Designing a minibinder for a cyanobacterial DNA alkylation repair protein

Target, a DNA alkylation repair protein from Cyanophyceae (possibly a single domain): MVAECLLEEEDELVQKGCGWMLKAASKSYPDDVFKFVLRYQGQLPRSVVRTAIAKLSDSQRQQVLKHKATSC

Starting binder, 82 residues: GEIEEWIKLLEAEFEKALKEDPGVSPFFVFDFKDLFRTALNNLEKEGYDSPEYLEKFVRNASALMRAMARAFKEAQEEKEQQ

A model of the two together, with the target as the first chain:
């Protein structure tokens, strides 16, 4: 089974920008970002996942980090 | 400046994405303009404002936001079916 990645670019700077975008969204919509990352983290680069969850609650961050999947 | 030009392109790409997926109101939950401006300003502060990087960012950020909007709509539909 071939995993599909949500992002087409492996450039670290592009990934960093996408991570910052998700982190900014999590300030207003933490539960939405949490559910999205929890569900799709196997299709995101790890740098994007770590950045996206940086401002979530400790409980939400632990749930994401506990469910570690192969990532892009 | 150059950043404002890219923000206008991002806004155009978002409006296009919303038209291509008419069954979804994907971005009413998020202020996409402020989100993109924040990311672009951070890239500029780091010195990463070449047109090549910004074009790649716009394309990938738009894809990410479409996936988020789709995931949000799917979650809402699951609640309504229960």
């Amino acid at each position: 089974m071939v995993a599909e990645c949500l992002l087409e670019e492996e450039d670290e700077l592009v990934q960093k920008g996408c991570g910052w975008m998700l982190k900014a969204a999590s300030k207003s919509y933490p539960d939405d970002v949490f559910k999205f990352v929890l569900r799709y983290q196997g299709q995101l680069p790890r740098s994007v996942v770590r950045t996206a969850i940086a401002k979530l609650s400790d409980s939400q961050r632990q749930q994401v980090l506990k469910h570690k999947a192969t990532s892009c | 400046g150059e950043i404002e030009e890219w923000i206008k392109l991002l806004e155009a790409e978002f409006e296009k994405a919303l038209k291509e997926d008419p069954g979804v109101s994907p971005f009413f939950v998020f202020d996409f303009k402020d989100l993109f401006r924040t990311a672009l300003n951070n890239l500029e502060k780091e010195g990463y404002d070449s047109p090549e990087y910004l074009e790649k960012f716009v394309r990938n950020a738009s894809a990410l936001m479409r996936a988020m909007a789709r995931a949000f709509k799917e979650a809402q539909e699951e609640k309504e079916q229960q």

The site is mostly helical, with nonpolar target residues such as L13, M21, L22 and F36 flanked by charged ones such as E9, D32 and K35. The binder meets it mainly through helices 2 and 3. All structures and changes in binding are computed predictions, unconfirmed by measurement. Mutations are always in the binder, and each variant is compared with the working design, the best so far, beginning with the starting sequence.

1. Problem. What does N42->Q/E46->K do on helix 2? Solution. It is predicted to be neutral, so the working design stays. Q42 largely gives up the contact N42 has with target W20, while K46 reaches that ring where E46 has no steady partner. One contact may simply replace the other.

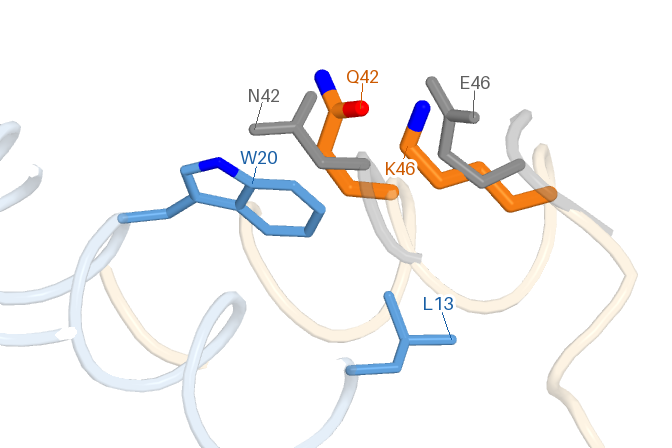
N42->Q/E46->K near target L13 and W20, with old side chains gray, new ones orange and target residues blue. In every panel, a dashed line is a polar contact in that particular model; only those that persist from model to model count as bonds in the text.

2. Problem. How does A61->E/L64->V/M68->E fare on helix 3? Solution. Predicted affinity falls sharply, and no reliable complex emerges. The original residues together cover target M21, L22 and F36. Burying carboxylates against this oily patch probably costs too much lost hydration, and valine has less reach than leucine.

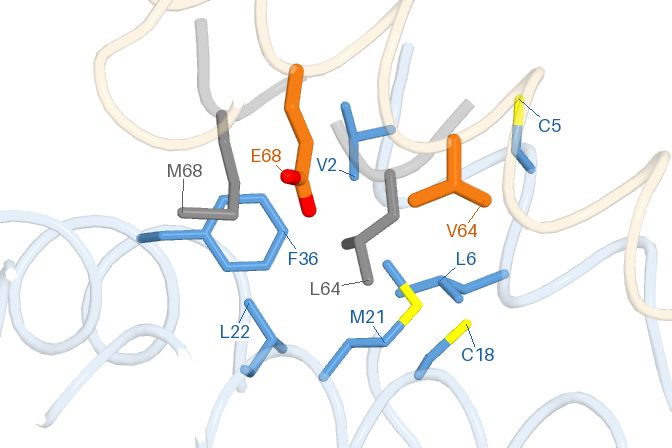
L64->V/M68->E with target residues including M21, L22 and F36.

3. Problem. What follows from Y53->E/L64->Q? Solution. The predicted effect is strongly negative, leaving the binder's placement uncertain. Y53 lies against target D11 and L13, so glutamate could bring acid next to acid. Glutamine would put a polar amide where L64 meets target M21, L22 and F36.

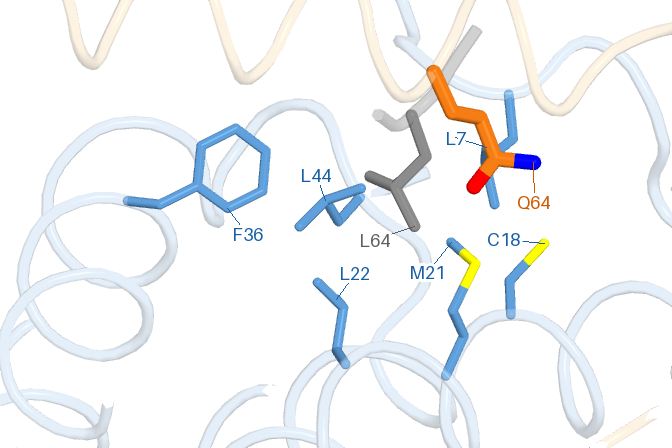
L64->Q, laid onto the earlier pose, with target residues including M21, L22 and F36.

4. Problem. How does F36->I/Y53->V/N60->K compare? Solution. It comes out behind in the prediction, without a dependable pose. Smaller side chains replace the rings on target M21 and L13. Lysine may also be unable to reproduce the hydrogen bonds from N60 to the backbone of target E8 and E9.

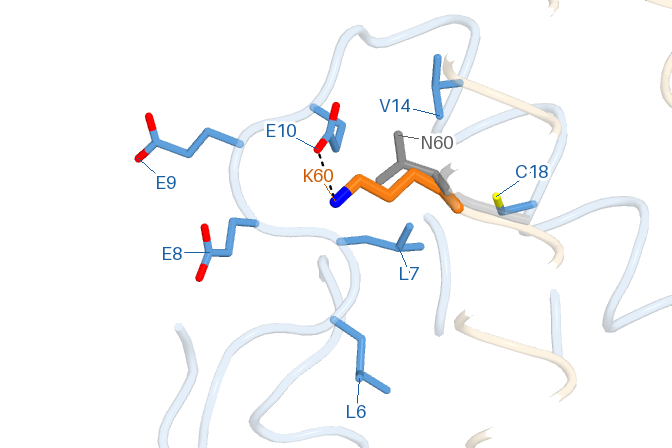
N60->K with target residues including L7, E8, E9 and V14.

5. Problem. What is the effect of Y53->F/K56->F/E78->D? Solution. The variant is far inferior by the score, and its binding mode is unresolved. Position 53 loses its hydroxyl, and phenylalanine cannot keep the salt bridge from K56 to target E9. E78 only grazes target R39, making it a less likely cause.

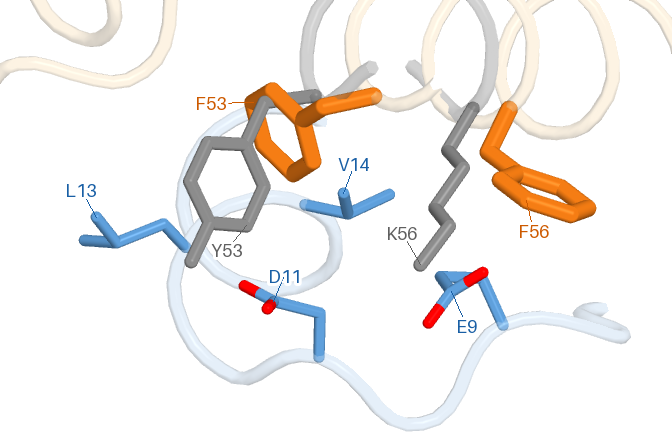
Y53->F/K56->F with target E9, D11, L13 and V14.

6. Problem. What happens with L43->I/F57->Q/E74->R? Solution. Predicted affinity drops steeply, and the model finds no convincing fit. L43 is marginal to the interface, but F57 rests on target G17 and C18, where glycine leaves room for a flat ring. Losing that ring may hurt, as may swapping the E74 salt bridge to target R39 for like charges.

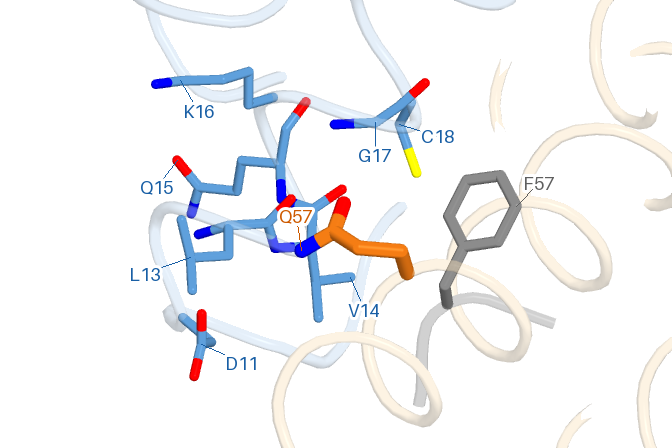
F57->Q, laid onto the earlier pose, with target residues including G17 and C18.

7. Problem. Where does L64->Y/A71->D/F72->Y rank? Solution. It lands far behind in the prediction, with no trustworthy pose. Tyrosine may crowd the nonpolar pocket around L64. Aspartate adds charge where A71 touches target Y40, and position 72 gains a hydroxyl where it lay on target D32.

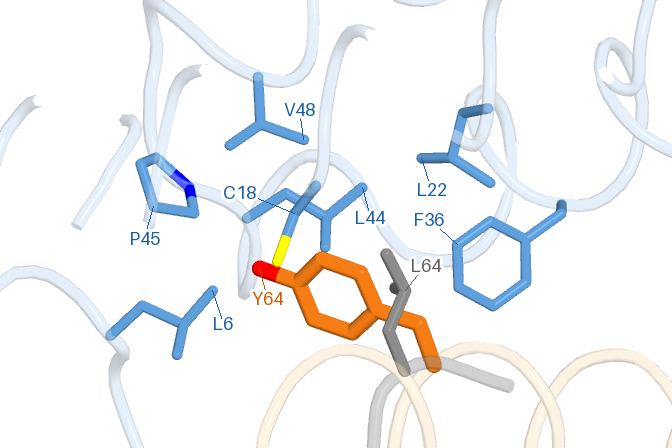
L64->Y with target residues including L6, L22, F36 and L44.

8. Problem. What does A39->Y/M68->Y change? Solution. It is predicted to be deleterious, and the docking becomes uncertain. A39 just brushes target G17 and W20, while flexible M68 fits against target L22 and F36. Either space may be too tight for a rigid ring.

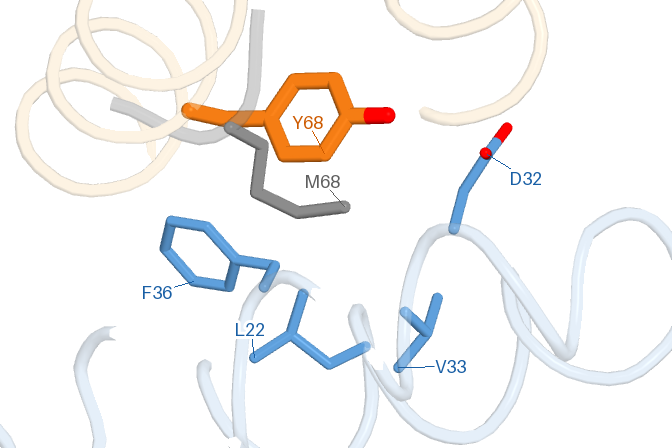
M68->Y with target L22, D32, V33 and F36.

9. Problem. How does L35->I/K56->L/F57->W fare? Solution. Predicted affinity rises, and this becomes the working design. I35 keeps target M21, A24 and A25 and adds Y29. W57 still covers target G17 and C18, and its indole can donate the new hydrogen bond to the G17 backbone. L56 trades the salt bridge with target E9 for packing on V14. Binder T38 and A39 also gain packing, and these gains apparently outweigh the loss of N60's backbone hydrogen bonds.

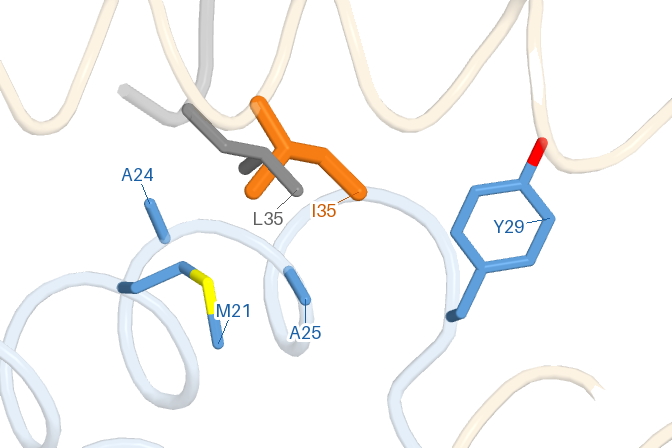
L35->I with target M21, A24, A25 and Y29.

10. Problem. What comes of D31->E/F72->E? Solution. The predicted effect is negative, so the design from variant 9 stays. E31 keeps aspartate's hydrogen bond and packing with target Y29. E72, however, replaces packing on target D32 with a nearby like charge, the likelier culprit. N60 regains its hydrogen bonds, while binder T38 loses target A24.

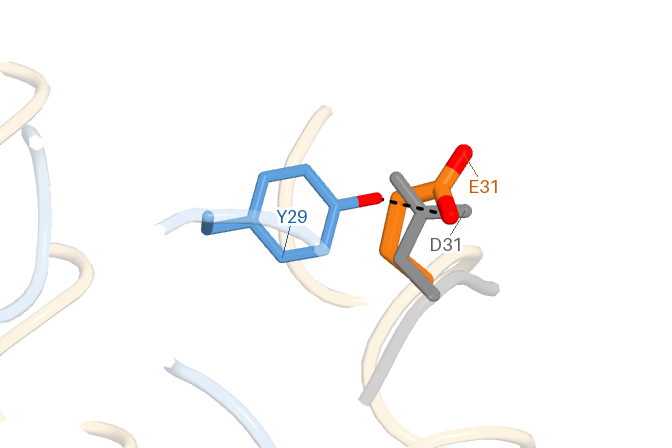
D31->E with target Y29.

11. Problem. How does L64->Q/A71->W compare? Solution. It is predicted to be strongly deleterious, with no reliable pose. Glutamine again makes the position facing target L6, M21, L22 and F36 polar. Tryptophan may also be too bulky where A71 skims target F36 and Y40.

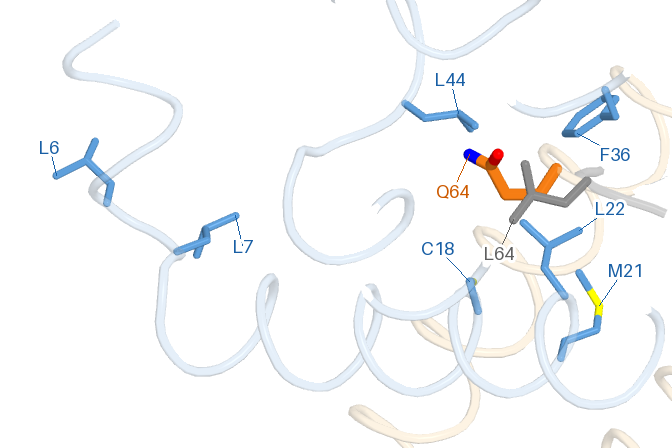
L64->Q with target residues including L6, M21, L22 and F36.

12. Problem. What does D31->W/L56->M/M68->I do? Solution. Predicted affinity falls a long way, and the complex is poorly defined. Tryptophan removes the carboxylate that hydrogen-bonds to target Y29. Branched isoleucine may not follow methionine's path among target L22, V33 and F36. Methionine at 56, beside target V14, looks the mildest change.

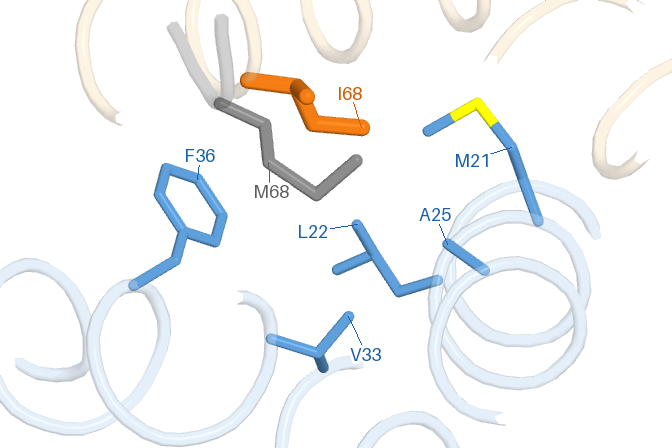
M68->I, laid onto the earlier pose, with target residues including L22, V33 and F36.

13. Problem. What is the effect of F72->M/A75->E, late in helix 3? Solution. The variant is superior by the score and becomes the working design. M72 maintains the packing on target D32 without adding charge. A75 has no steady contact, whereas E75 forms a salt bridge with target K35. That pairing plausibly outweighs its own proximity to the acidic D32.

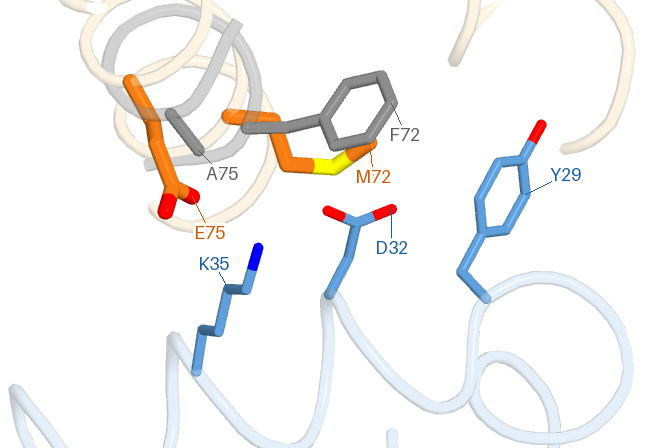
F72->M/A75->E with target Y29, D32 and K35.

14. Problem. Where does F27->R/L56->I/L64->F rank? Solution. It comes out far behind in the prediction. R27 loses the contact between F27 and target Y29. Yet I56 packs more closely on target E9 and V14, and F64 adds target L44 to leucine's partners. The contacts explain so large a drop poorly, though the lost ring or a strained fit at 64 could contribute.

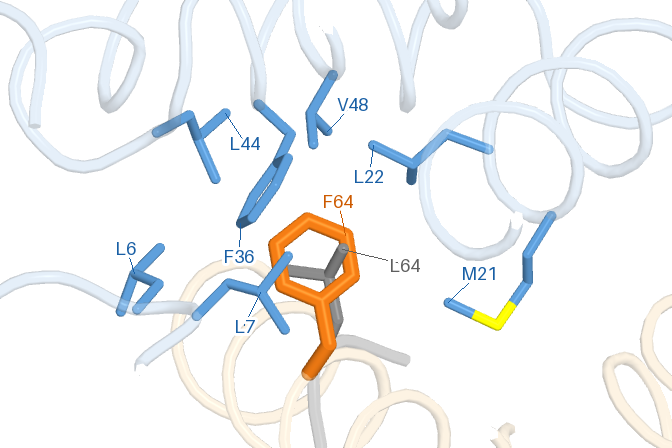
L64->F with target residues including M21, L22, F36 and L44.

15. Problem. What follows from F27->W/I35->L/A71->K? Solution. The predicted effect is strongly negative, and the binder docks differently. Position 27 leaves target Y29, position 35 moves from target M21, A24, A25 and Y29 to L22, D32, V33 and F36, and position 71 leaves target F36 for G42 and Q43. The starting design accommodates L35, so the bulkier W27 or K71 more likely drives the shift.

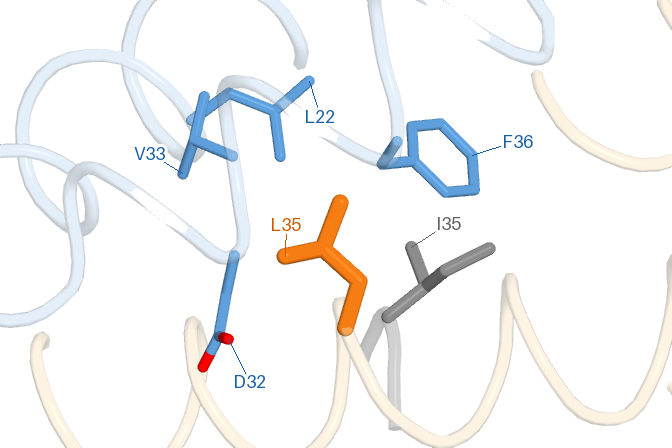
I35->L, with the old binder laid onto the new pose, beside target L22, D32, V33 and F36.

16. Problem. How does Y53->D/N60->A/A67->L fare? Solution. It is much inferior by the score, and no clear pose survives. In the working design, Y53 packs on target L13 and V14 and hydrogen-bonds to the L13 backbone, a double role that short aspartate is unlikely to fill. Alanine shortens the reach of position 60 toward target L7, E9 and V14, and L67 may crowd target F36.

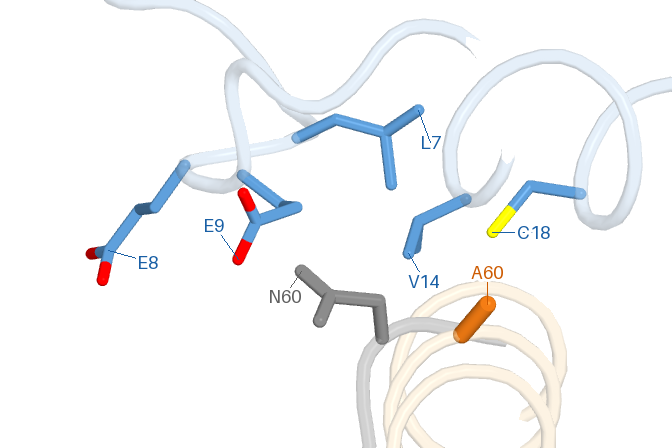
N60->A, laid onto the earlier pose, with target residues including L7, E9 and V14.

17. Problem. What happens with W6->L/N42->R/L56->K? Solution. It is predicted to be beneficial and becomes the working design. R42 packs on target W20, as arginine's flat, charged end often does on aromatic rings, despite nearby target K23. The restored K56 lies on target V14, which L56 only grazes, but does not recover its salt bridge. Binder M68 regains target L22. Position 6, on helix 1, has no steady target contact before or after, so any effect there is probably indirect.

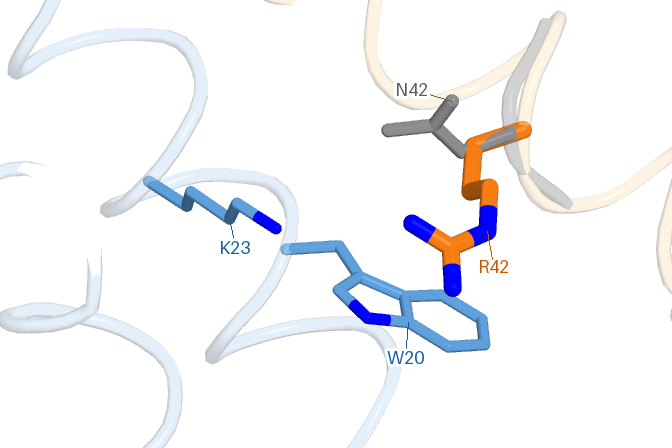
N42->R with target W20 and K23.

18. Problem. What comes of W57->F/A63->R? Solution. Predicted affinity falls sharply, so the working design stays. F57 still covers target G17 and C18 but cannot hydrogen-bond to the G17 backbone. R63, where alanine has no steady contact, gains a salt bridge with target E8 and a hydrogen bond to the target L6 backbone, while binder N60 loses target L7. Together with variant 9, this suggests that the indole's bond matters, although neither variant isolates it.

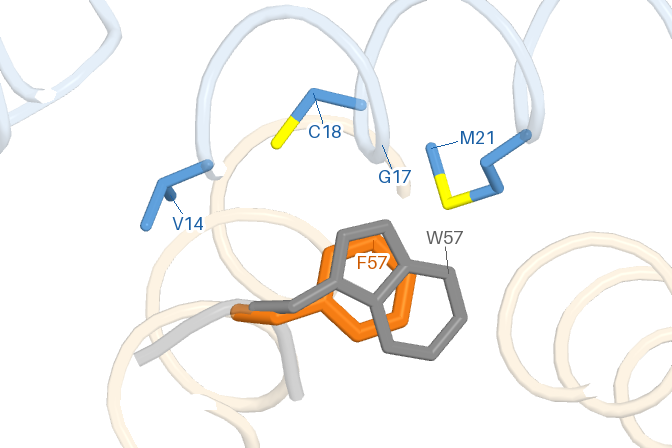
W57->F with target V14, G17, C18 and M21.

The best design overall is variant 17, which carries W6->L/L35->I/N42->R/F57->W/F72->M/A75->E relative to the start. It is far superior by the score, and its interface is predicted with confidence.

Final binder: GEIEELIKLLEAEFEKALKEDPGVSPFFVFDFKDIFRTALNRLEKEGYDSPEYLEKWVRNASALMRAMARAMKEEQEEKEQQ

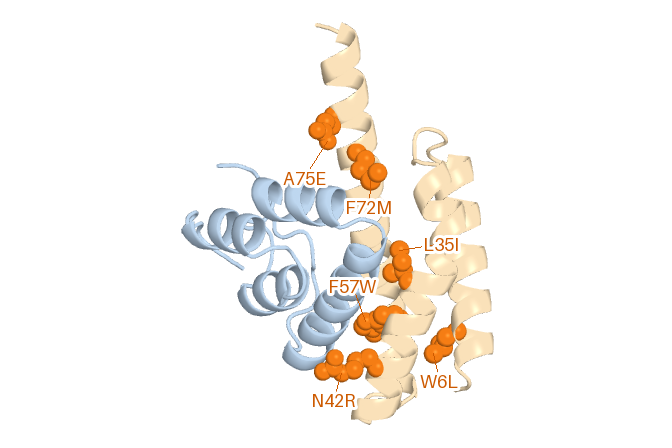
The final complex, with the target pale blue, the binder pale orange and side chains that differ from the start as orange spheres.

The predictions favor a nonpolar core, with binder L64 and M68 against target L22 and F36, I35 across target M21, A24, A25 and Y29, and small alanines at 39, 61, 67 and 71. They also favor rings that both pack and hydrogen-bond to backbone: Y53 at target L13 and W57 at target G17. At the rim, the preferred combination has R42 on target W20, K56 on target V14, uncharged M72 by target D32 and E75 paired with target K35, with F27, D31 and N60 retained. They argue against charge, polar groups or extra bulk in the core, an acid at 72, and replacing Y53 or W57. Since every variant combines mutations, these preferences at single positions remain inferences.